User: The target is a DUF4259 domain-containing protein from Pirellulaceae.

Target sequence: MGAWGYEIFDNDTACDWLDSLTVCDDLSWIETTLETSINAEDHLDVDQASEALAACEAIAHLRGRPGLHEASLDQLNRWVDRHKHLNTDHLVPLATQALARITSDDCQLKQQWQQTDQFEQWVATVEDVGRRIV

Starting antibody Fv, each chain numbered sequentially: VH: QVQLLESGGGLVQPGRSLRLSCAASGFTLDRRSMHWVRQPPGKGLEWVSGSWPLGSPIVYADSVKGRFTISRDSAKNSLHLQMNSLRVEDTALYYCAKLKRKISGGGFLVRFFDIWGQGTMVTVSS VL: AIRMTQSPSSLSASVGDRVTITCRASQSIYSDLNWYQQKPGKAPNLLIYAASSLQSGVPSRFSGSGSGTDFTLTISSLQPEDFATYYCQQVDRVPYTFGGGTKVEIK

Co-folded model of the target and the binder:
Amino acid sequence: MGAWGYEIFDNDTACDWLDSLTVCDDLSWIETTLETSINAEDHLDVDQASEALAACEAIAHLRGRPGLHEASLDQLNRWVDRHKHLNTDHLVPLATQALARITSDDCQLKQQWQQTDQFEQWVATVEDVGRRIV
Amino acid sequence: QVQLLESGGGLVQPGRSLRLSCAASGFTLDRRSMHWVRQPPGKGLEWVSGSWPLGSPIVYADSVKGRFTISRDSAKNSLHLQMNSLRVEDTALYYCAKLKRKISGGGFLVRFFDIWGQGTMVTVSS
Amino acid sequence: AIRMTQSPSSLSASVGDRVTITCRASQSIYSDLNWYQQKPGKAPNLLIYAASSLQSGVPSRFSGSGSGTDFTLTISSLQPEDFATYYCQQVDRVPYTFGGGTKVEIK
């Protein structure tokens, strides 16, 4: 999994997702990421959930509410600065649906954190980004 | 020992098509950002196209957009470039290259092309 | 697309000389600039990434500096194996544009 903490970009999957975002000129990568997580069959896997959380943080940045731990992400900030003119209202319901899936019992990322003494911190991270996207 | 080996170049007339292949060994392409870079004879390097992993964006230089298609074949561990409607100005040595990423703490990404093939020559002339 | 203007297009120098090559971006690319060396008949080889970071295995006589729009590659004491063409490349945003190259020739 390549993770070193419970914050949104504390894993390789989220950082790879960010690399892909930086080459996009519109919101479509964010939209596709969220739709993939919403529509995942059977279960939501660790990579899909990690990418969806990264997409939620990108939305929070676009809406002017970056997370404390994410506010210094240089490449995200540069991308957001170039795209803050785009309308993000349609992303809010998509992100809300994705977060509901991430916090559900069929999410494998949640199941993994439940096995650790950091589960409450992870939950707080997910809830925090959820408050910042509205 | 990681290697990239391009093939499929040749002499073709303007308006025709050619398909380039790039075989990777020593690593799998699936999670790598893979690109085509070309160099006309006696001239400089020009980035042509990039494919980011896992259904990520595919991006083309304006000079080839609509004519060239980059793709991957996971089973063969290969990258491809379908070149349609070729023009004389597409004449170049075509390199396959891997974009290396280094991630620092806090998610800062550094990018560079670390592995290159030796290139395959495409000549477009009447 | 970001234009990368590289100067000079060619230069002649003697072994032991200090060589300076410049690269200017048409807009800020922060520090997202790479330097490559290319010898005839060979693929490019990375020297410097992130404007100033030396790639593993590259001799310490190579150094890079700059940020924003203006960047410099320096060879502190030119060696016979350094006669090659040098390219800068921005990787801030696609298309990943190269400079026009600087051919370094023996005097």

All structures and binding effects here are model predictions, not experimental findings.

Do HC Leu54→Tyr and HC Val59→Ile disrupt association with the target?

Expert: No, predicted association is essentially unaffected. Both CDR-H2 positions are peripheral: Leu54 only grazes target Trp29 and Glu51, Tyr54 makes no lasting contact, and Ile59 brushes target Val23 as valine does. The starting design remains the template.

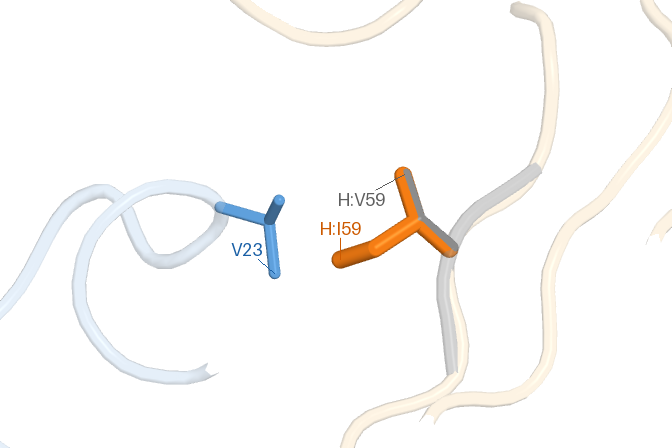
HC Val59→Ile beside target Val23, with the old side chain gray, the new one orange and target residues blue. Only one of the repeated predictions is pictured each time, with dashes for its possible hydrogen bonds; the text counts only contacts that most of the models share.

User: Do HC Gly55→Ala and LC Tyr30→Arg make a better or a worse binder?

Expert: A worse one, by prediction, with no reliable bound structure. Tyr30 in CDR-L1 rests against target Arg78, which another arginine might repel. Gly55 skims target Trp29, and alanine could restrict its loop. Either may be responsible.

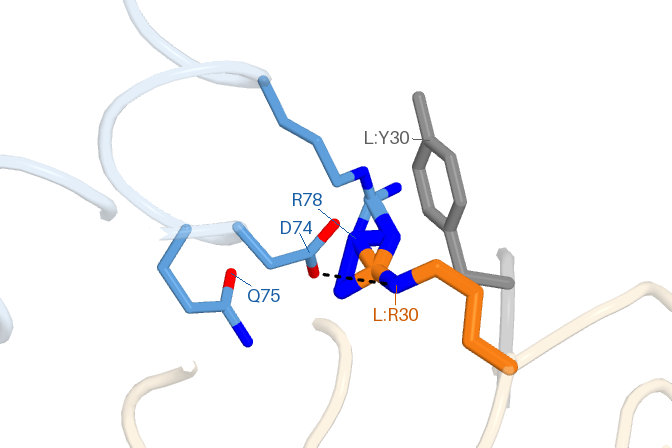
LC Tyr30→Arg with target Asp74, Gln75 and Arg78.

User: What would you expect from HC Arg111→Asn with LC Arg93→Gln?

Expert: Expect weaker binding, and no dependable placement. Arg111 in CDR-H3 forms a salt bridge with target Asp19 and a hydrogen bond with Thr22. Short, neutral asparagine cannot replace that charge, which probably outweighs any relief from removing LC Arg93 near target Arg82.

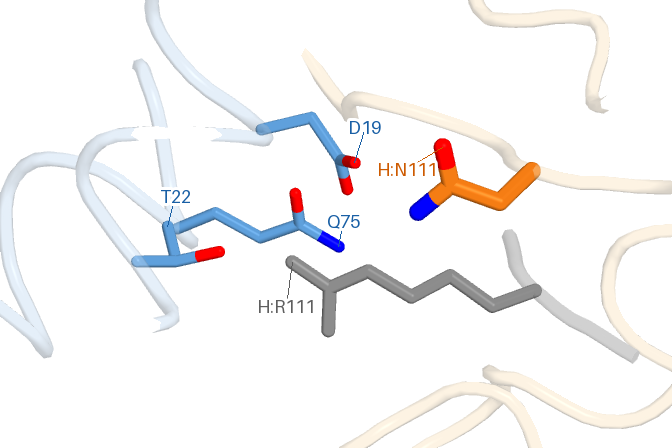
HC Arg111→Asn with target Asp19, Thr22 and Gln75.

User: Compared with the template, does HC Gly106→Glu with HC Leu109→Tyr improve binding?

Expert: No, predicted binding is on a par, so the template stays. Leu109 lies against target Asp19 and Gln75, with a backbone hydrogen bond to Gln75. Tyrosine keeps the packing but hydrogen-bonds to Asp19 instead. Position 106 stays marginal, brushing target Ser72 rather than Leu73.

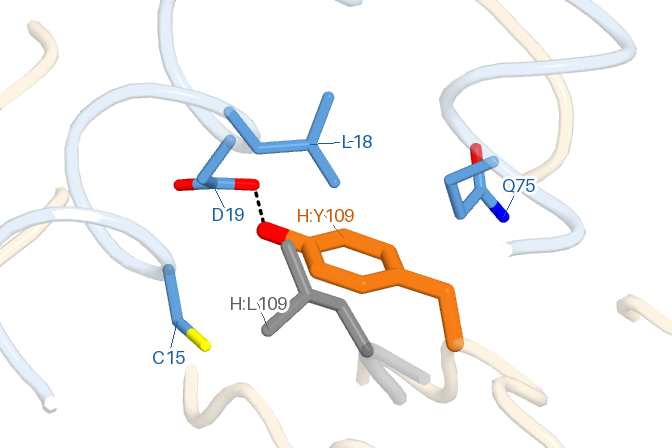
HC Leu109→Tyr with target Cys15, Leu18, Asp19 and Gln75.

User: Do HC Pro57→Gly and HC Leu109→Asn disrupt association?

Expert: Yes, association is predicted to suffer, and the complex becomes uncertain. Pro57 covers target Val23 and Cys24, while glycine offers less surface and more flexibility. Asparagine lacks Leu109's nonpolar bulk. Both substitutions plausibly cost packing.

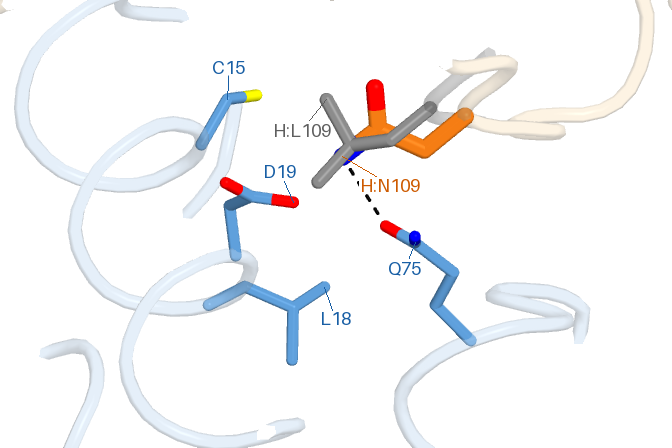
HC Leu109→Asn with target Cys15, Leu18, Asp19 and Gln75.

User: Is the mutant with HC Leu54→Phe and LC Tyr30→Gln better or worse?

Expert: Worse in the model, with no trustworthy binding mode. Since peripheral position 54 tolerates tyrosine in an earlier mutant, the likelier cause is losing Tyr30's ring against target Arg78.

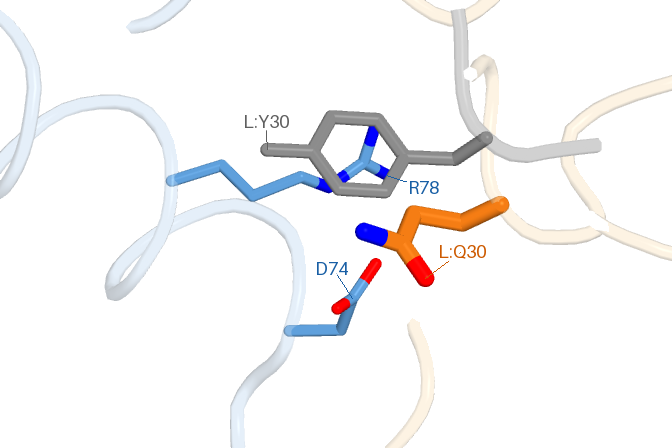
LC Tyr30→Gln with target Asp74 and Arg78.

User: What should I expect from HC Phe108→Glu with LC Val94→Tyr?

Expert: Expect weaker binding, without a clear bound arrangement. Phe108 sits against target Asp74, so glutamate could bring like charges together. Val94 in CDR-L3 meets target Val23, where tyrosine may be too bulky.

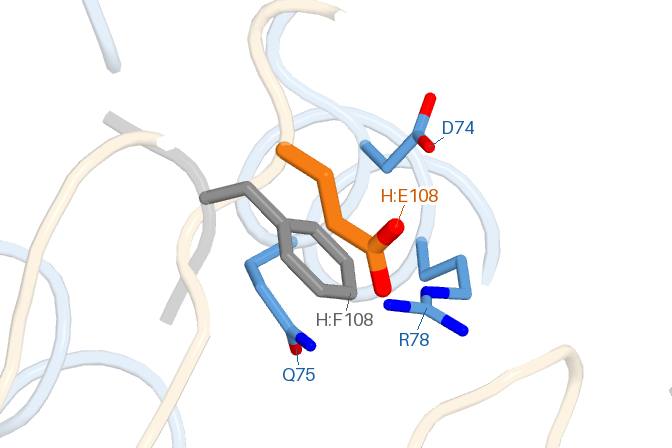
HC Phe108→Glu with target Asp74, Gln75 and Arg78.

User: Does HC Gly55→Ala with HC Leu109→Lys improve on the template?

Expert: No, predicted binding declines, and the placement is unreliable. Lysine might seem suited to target Asp19, but may fill Leu109's site poorly. Ala55 also appears in an earlier weakened mutant, so it could be the cause.

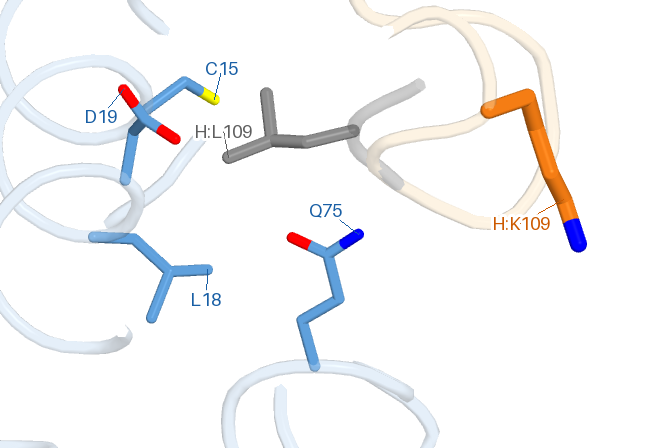
HC Leu109→Lys, overlaid on the template's pose, with target Cys15, Leu18, Asp19 and Gln75.

User: Do HC Pro53→Val and HC Ile103→Leu disrupt association?

Expert: No, predicted association is strongly promoted. Pro53 has no persistent contact, whereas valine packs against target Asp16. Leu103 keeps isoleucine's contact with target Cys15 and also reaches Trp4. Elsewhere, HC Arg31 gains a salt bridge with target Glu51, while HC Ser56 loses its hydrogen bond to target Ser20. A closer fit may explain the gain, though neither substitution can be credited alone. This mutant becomes the template.

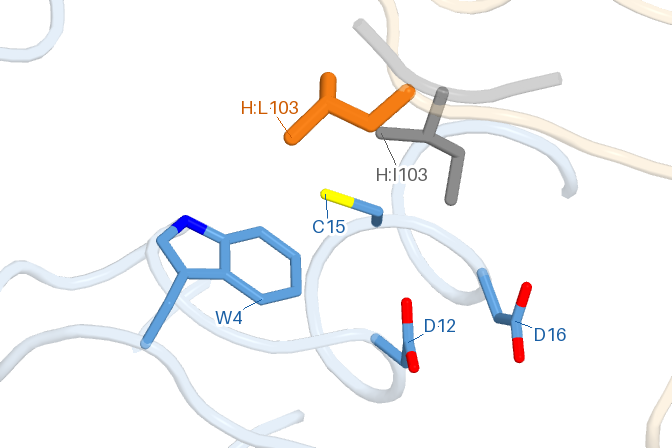
HC Ile103→Leu with target Trp4, Asp12, Cys15 and Asp16.

User: Do HC Arg31→Thr and LC Asp92→Arg make it better or worse?

Expert: Much worse, as modelled, with no credible complex. Arg31 in CDR-H1 pairs with target Asp47 and Glu51, and Asp92 in CDR-L3 with target Arg78. Removing one charge and reversing the other probably breaks both attachments.

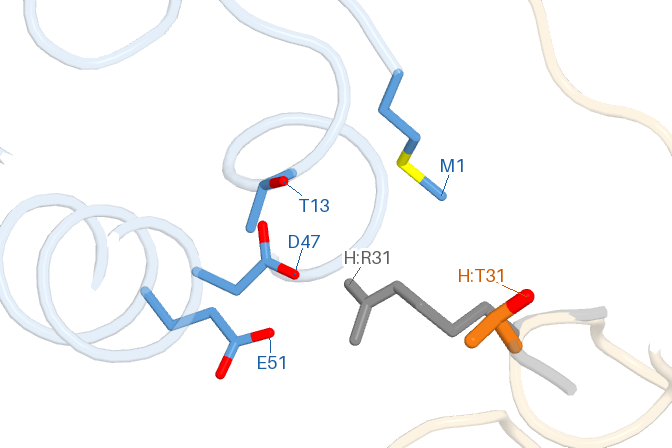
HC Arg31→Thr, overlaid on the template's pose, with target Met1, Thr13, Asp47 and Glu51.

User: What would you expect from HC Leu99→Lys with LC Ser31→Lys?

Expert: Expect stronger binding. Neither original residue holds a contact, but Lys99, at the base of CDR-H3, forms a salt bridge with target Asp19. LC Lys31 still makes no stable contact, so Lys99 is the likelier contributor. Both enter the template.

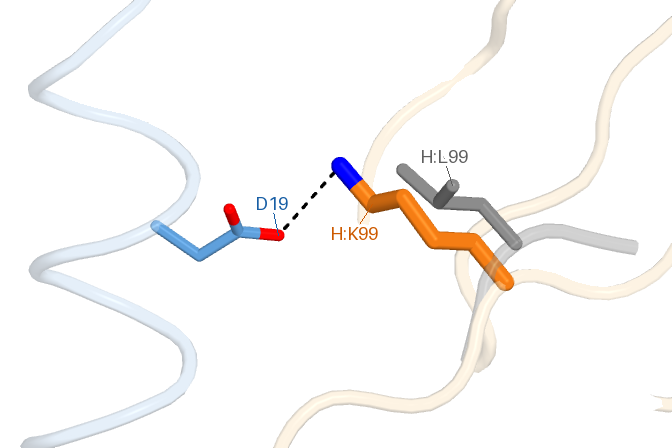
HC Leu99→Lys with target Asp19.

User: Against that template, does HC Leu109→Ser with LC Asp32→His improve binding?

Expert: No, predicted binding declines sharply. Leu109 nestles against target Leu18, Asp19 and Gln75, whereas serine only skims Gln75. His32 hydrogen-bonds to target Asp74 and Gln75 but loses aspartate's salt bridge with Arg78. The added hydrogen bonding apparently cannot offset the lost packing and charge pairing.

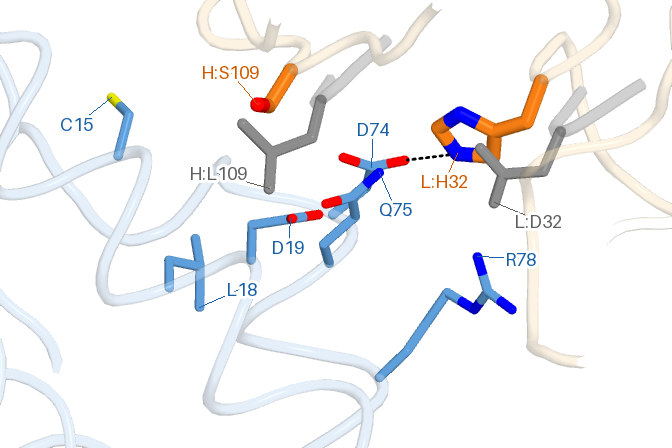
HC Leu109→Ser and LC Asp32→His with target Cys15, Leu18, Asp19, Asp74, Gln75 and Arg78.

User: Do HC Trp52→Ile and LC Tyr30→Gly disrupt association?

Expert: Yes, the model predicts weaker association. Isoleucine preserves Trp52's packing against target Asp19, Ser20 and Val23, but not its hydrogen bond to Asp19. Glycine gives up nearly all contact with target Arg78. Either loss could matter.

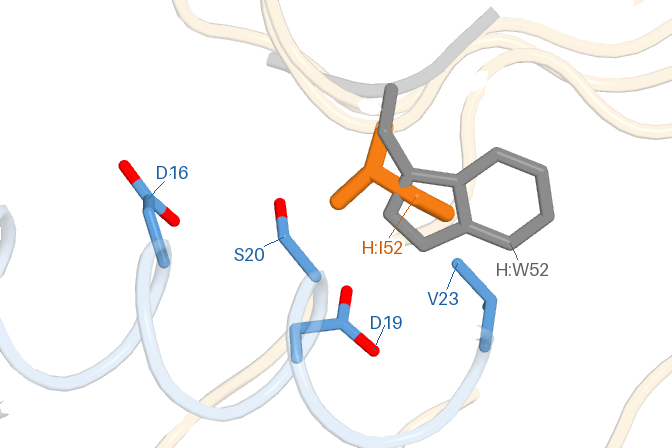
HC Trp52→Ile with target Asp16, Asp19, Ser20 and Val23.

User: Do HC Arg31→Lys and HC Phe108→Ser give a better or a worse binder?

Expert: A better one, by prediction. Lys31 keeps the salt bridge to target Asp47, though not to Glu51. Ser108 trades packing against target Asp74 and Gln75 for a hydrogen bond to Asp74. A small hydroxyl may suit that carboxylate better than a ring or the earlier glutamate, although its effect is not isolated. Both join the template.

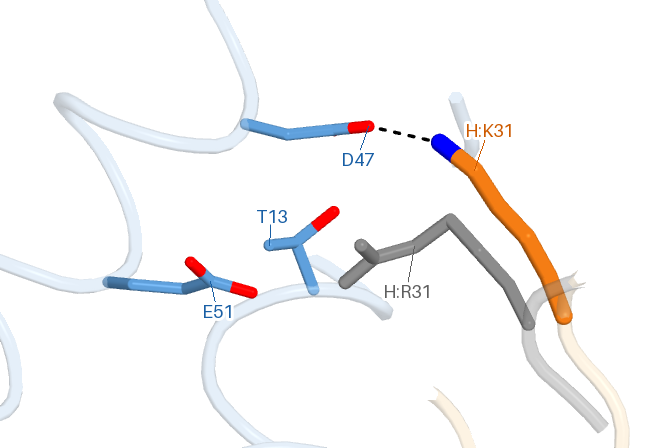
HC Arg31→Lys with target Thr13, Asp47 and Glu51.

User: What should I expect from HC Trp52→Ser with LC Tyr30→Trp?

Expert: Expect much weaker binding. Ser52 touches only target Ser20, giving up the hydrogen bonds to Asp19 and the packing against Asp19 and Val23. Trp30 still lies against target Arg78, so position 52 is the likelier cause.

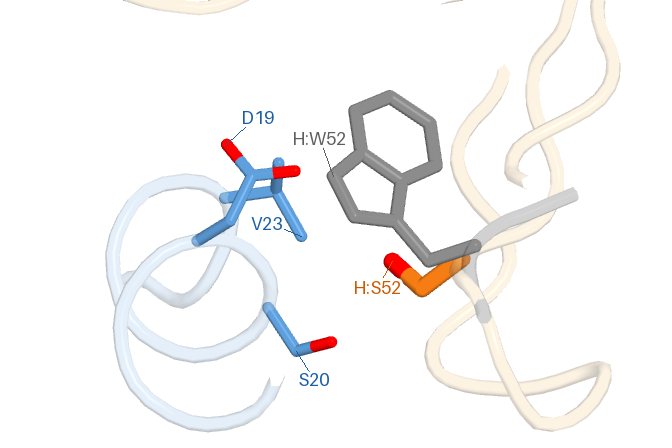
HC Trp52→Ser with target Asp19, Ser20 and Val23.

User: Which design is best overall?

Expert: The current template, predicted to bind far better than the start. It carries HC Arg31→Lys, Pro53→Val, Leu99→Lys, Ile103→Leu and Phe108→Ser, plus LC Ser31→Lys.

Its sequence: VH: QVQLLESGGGLVQPGRSLRLSCAASGFTLDKRSMHWVRQPPGKGLEWVSGSWVLGSPIVYADSVKGRFTISRDSAKNSLHLQMNSLRVEDTALYYCAKKKRKLSGGGSLVRFFDIWGQGTMVTVSS VL: AIRMTQSPSSLSASVGDRVTITCRASQSIYKDLNWYQQKPGKAPNLLIYAASSLQSGVPSRFSGSGSGTDFTLTISSLQPEDFATYYCQQVDRVPYTFGGGTKVEIK

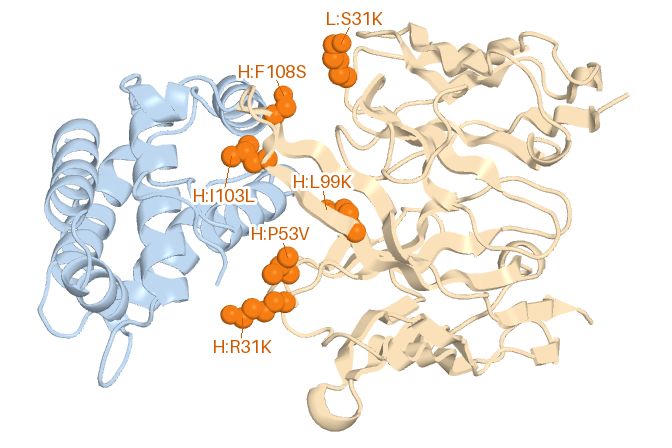
The whole final complex, target pale blue and binder pale orange, with side chains that differ from the start as orange spheres.

User: What does this target want from a binder?

Expert: The predictions favor positive side chains facing its acidic residues: HC Lys99 and Arg111 at target Asp19, HC Arg101 at target Asp12 and Asp16, and HC Lys31 at target Asp47. Target Arg78 calls for the opposite charge, from LC Asp32 and Asp92, with an aromatic ring at LC 30.

They also favor close packing along the target's helical stretch from Cys15 to Val23. That means tryptophan at HC 52, which both packs and hydrogen-bonds, leucine or tyrosine at HC 109, and compact nonpolar residues at HC 53, 57 and 103 and LC 94. A small hydrogen-bond donor at HC 108 appears to suit target Asp74.

They argue against like charges near target Asp74 or Arg78, removing the central salt bridges, shrinking HC 52 or 109, and possibly replacing HC Gly55. Because every mutant pairs two substitutions, these single-position preferences remain inferences.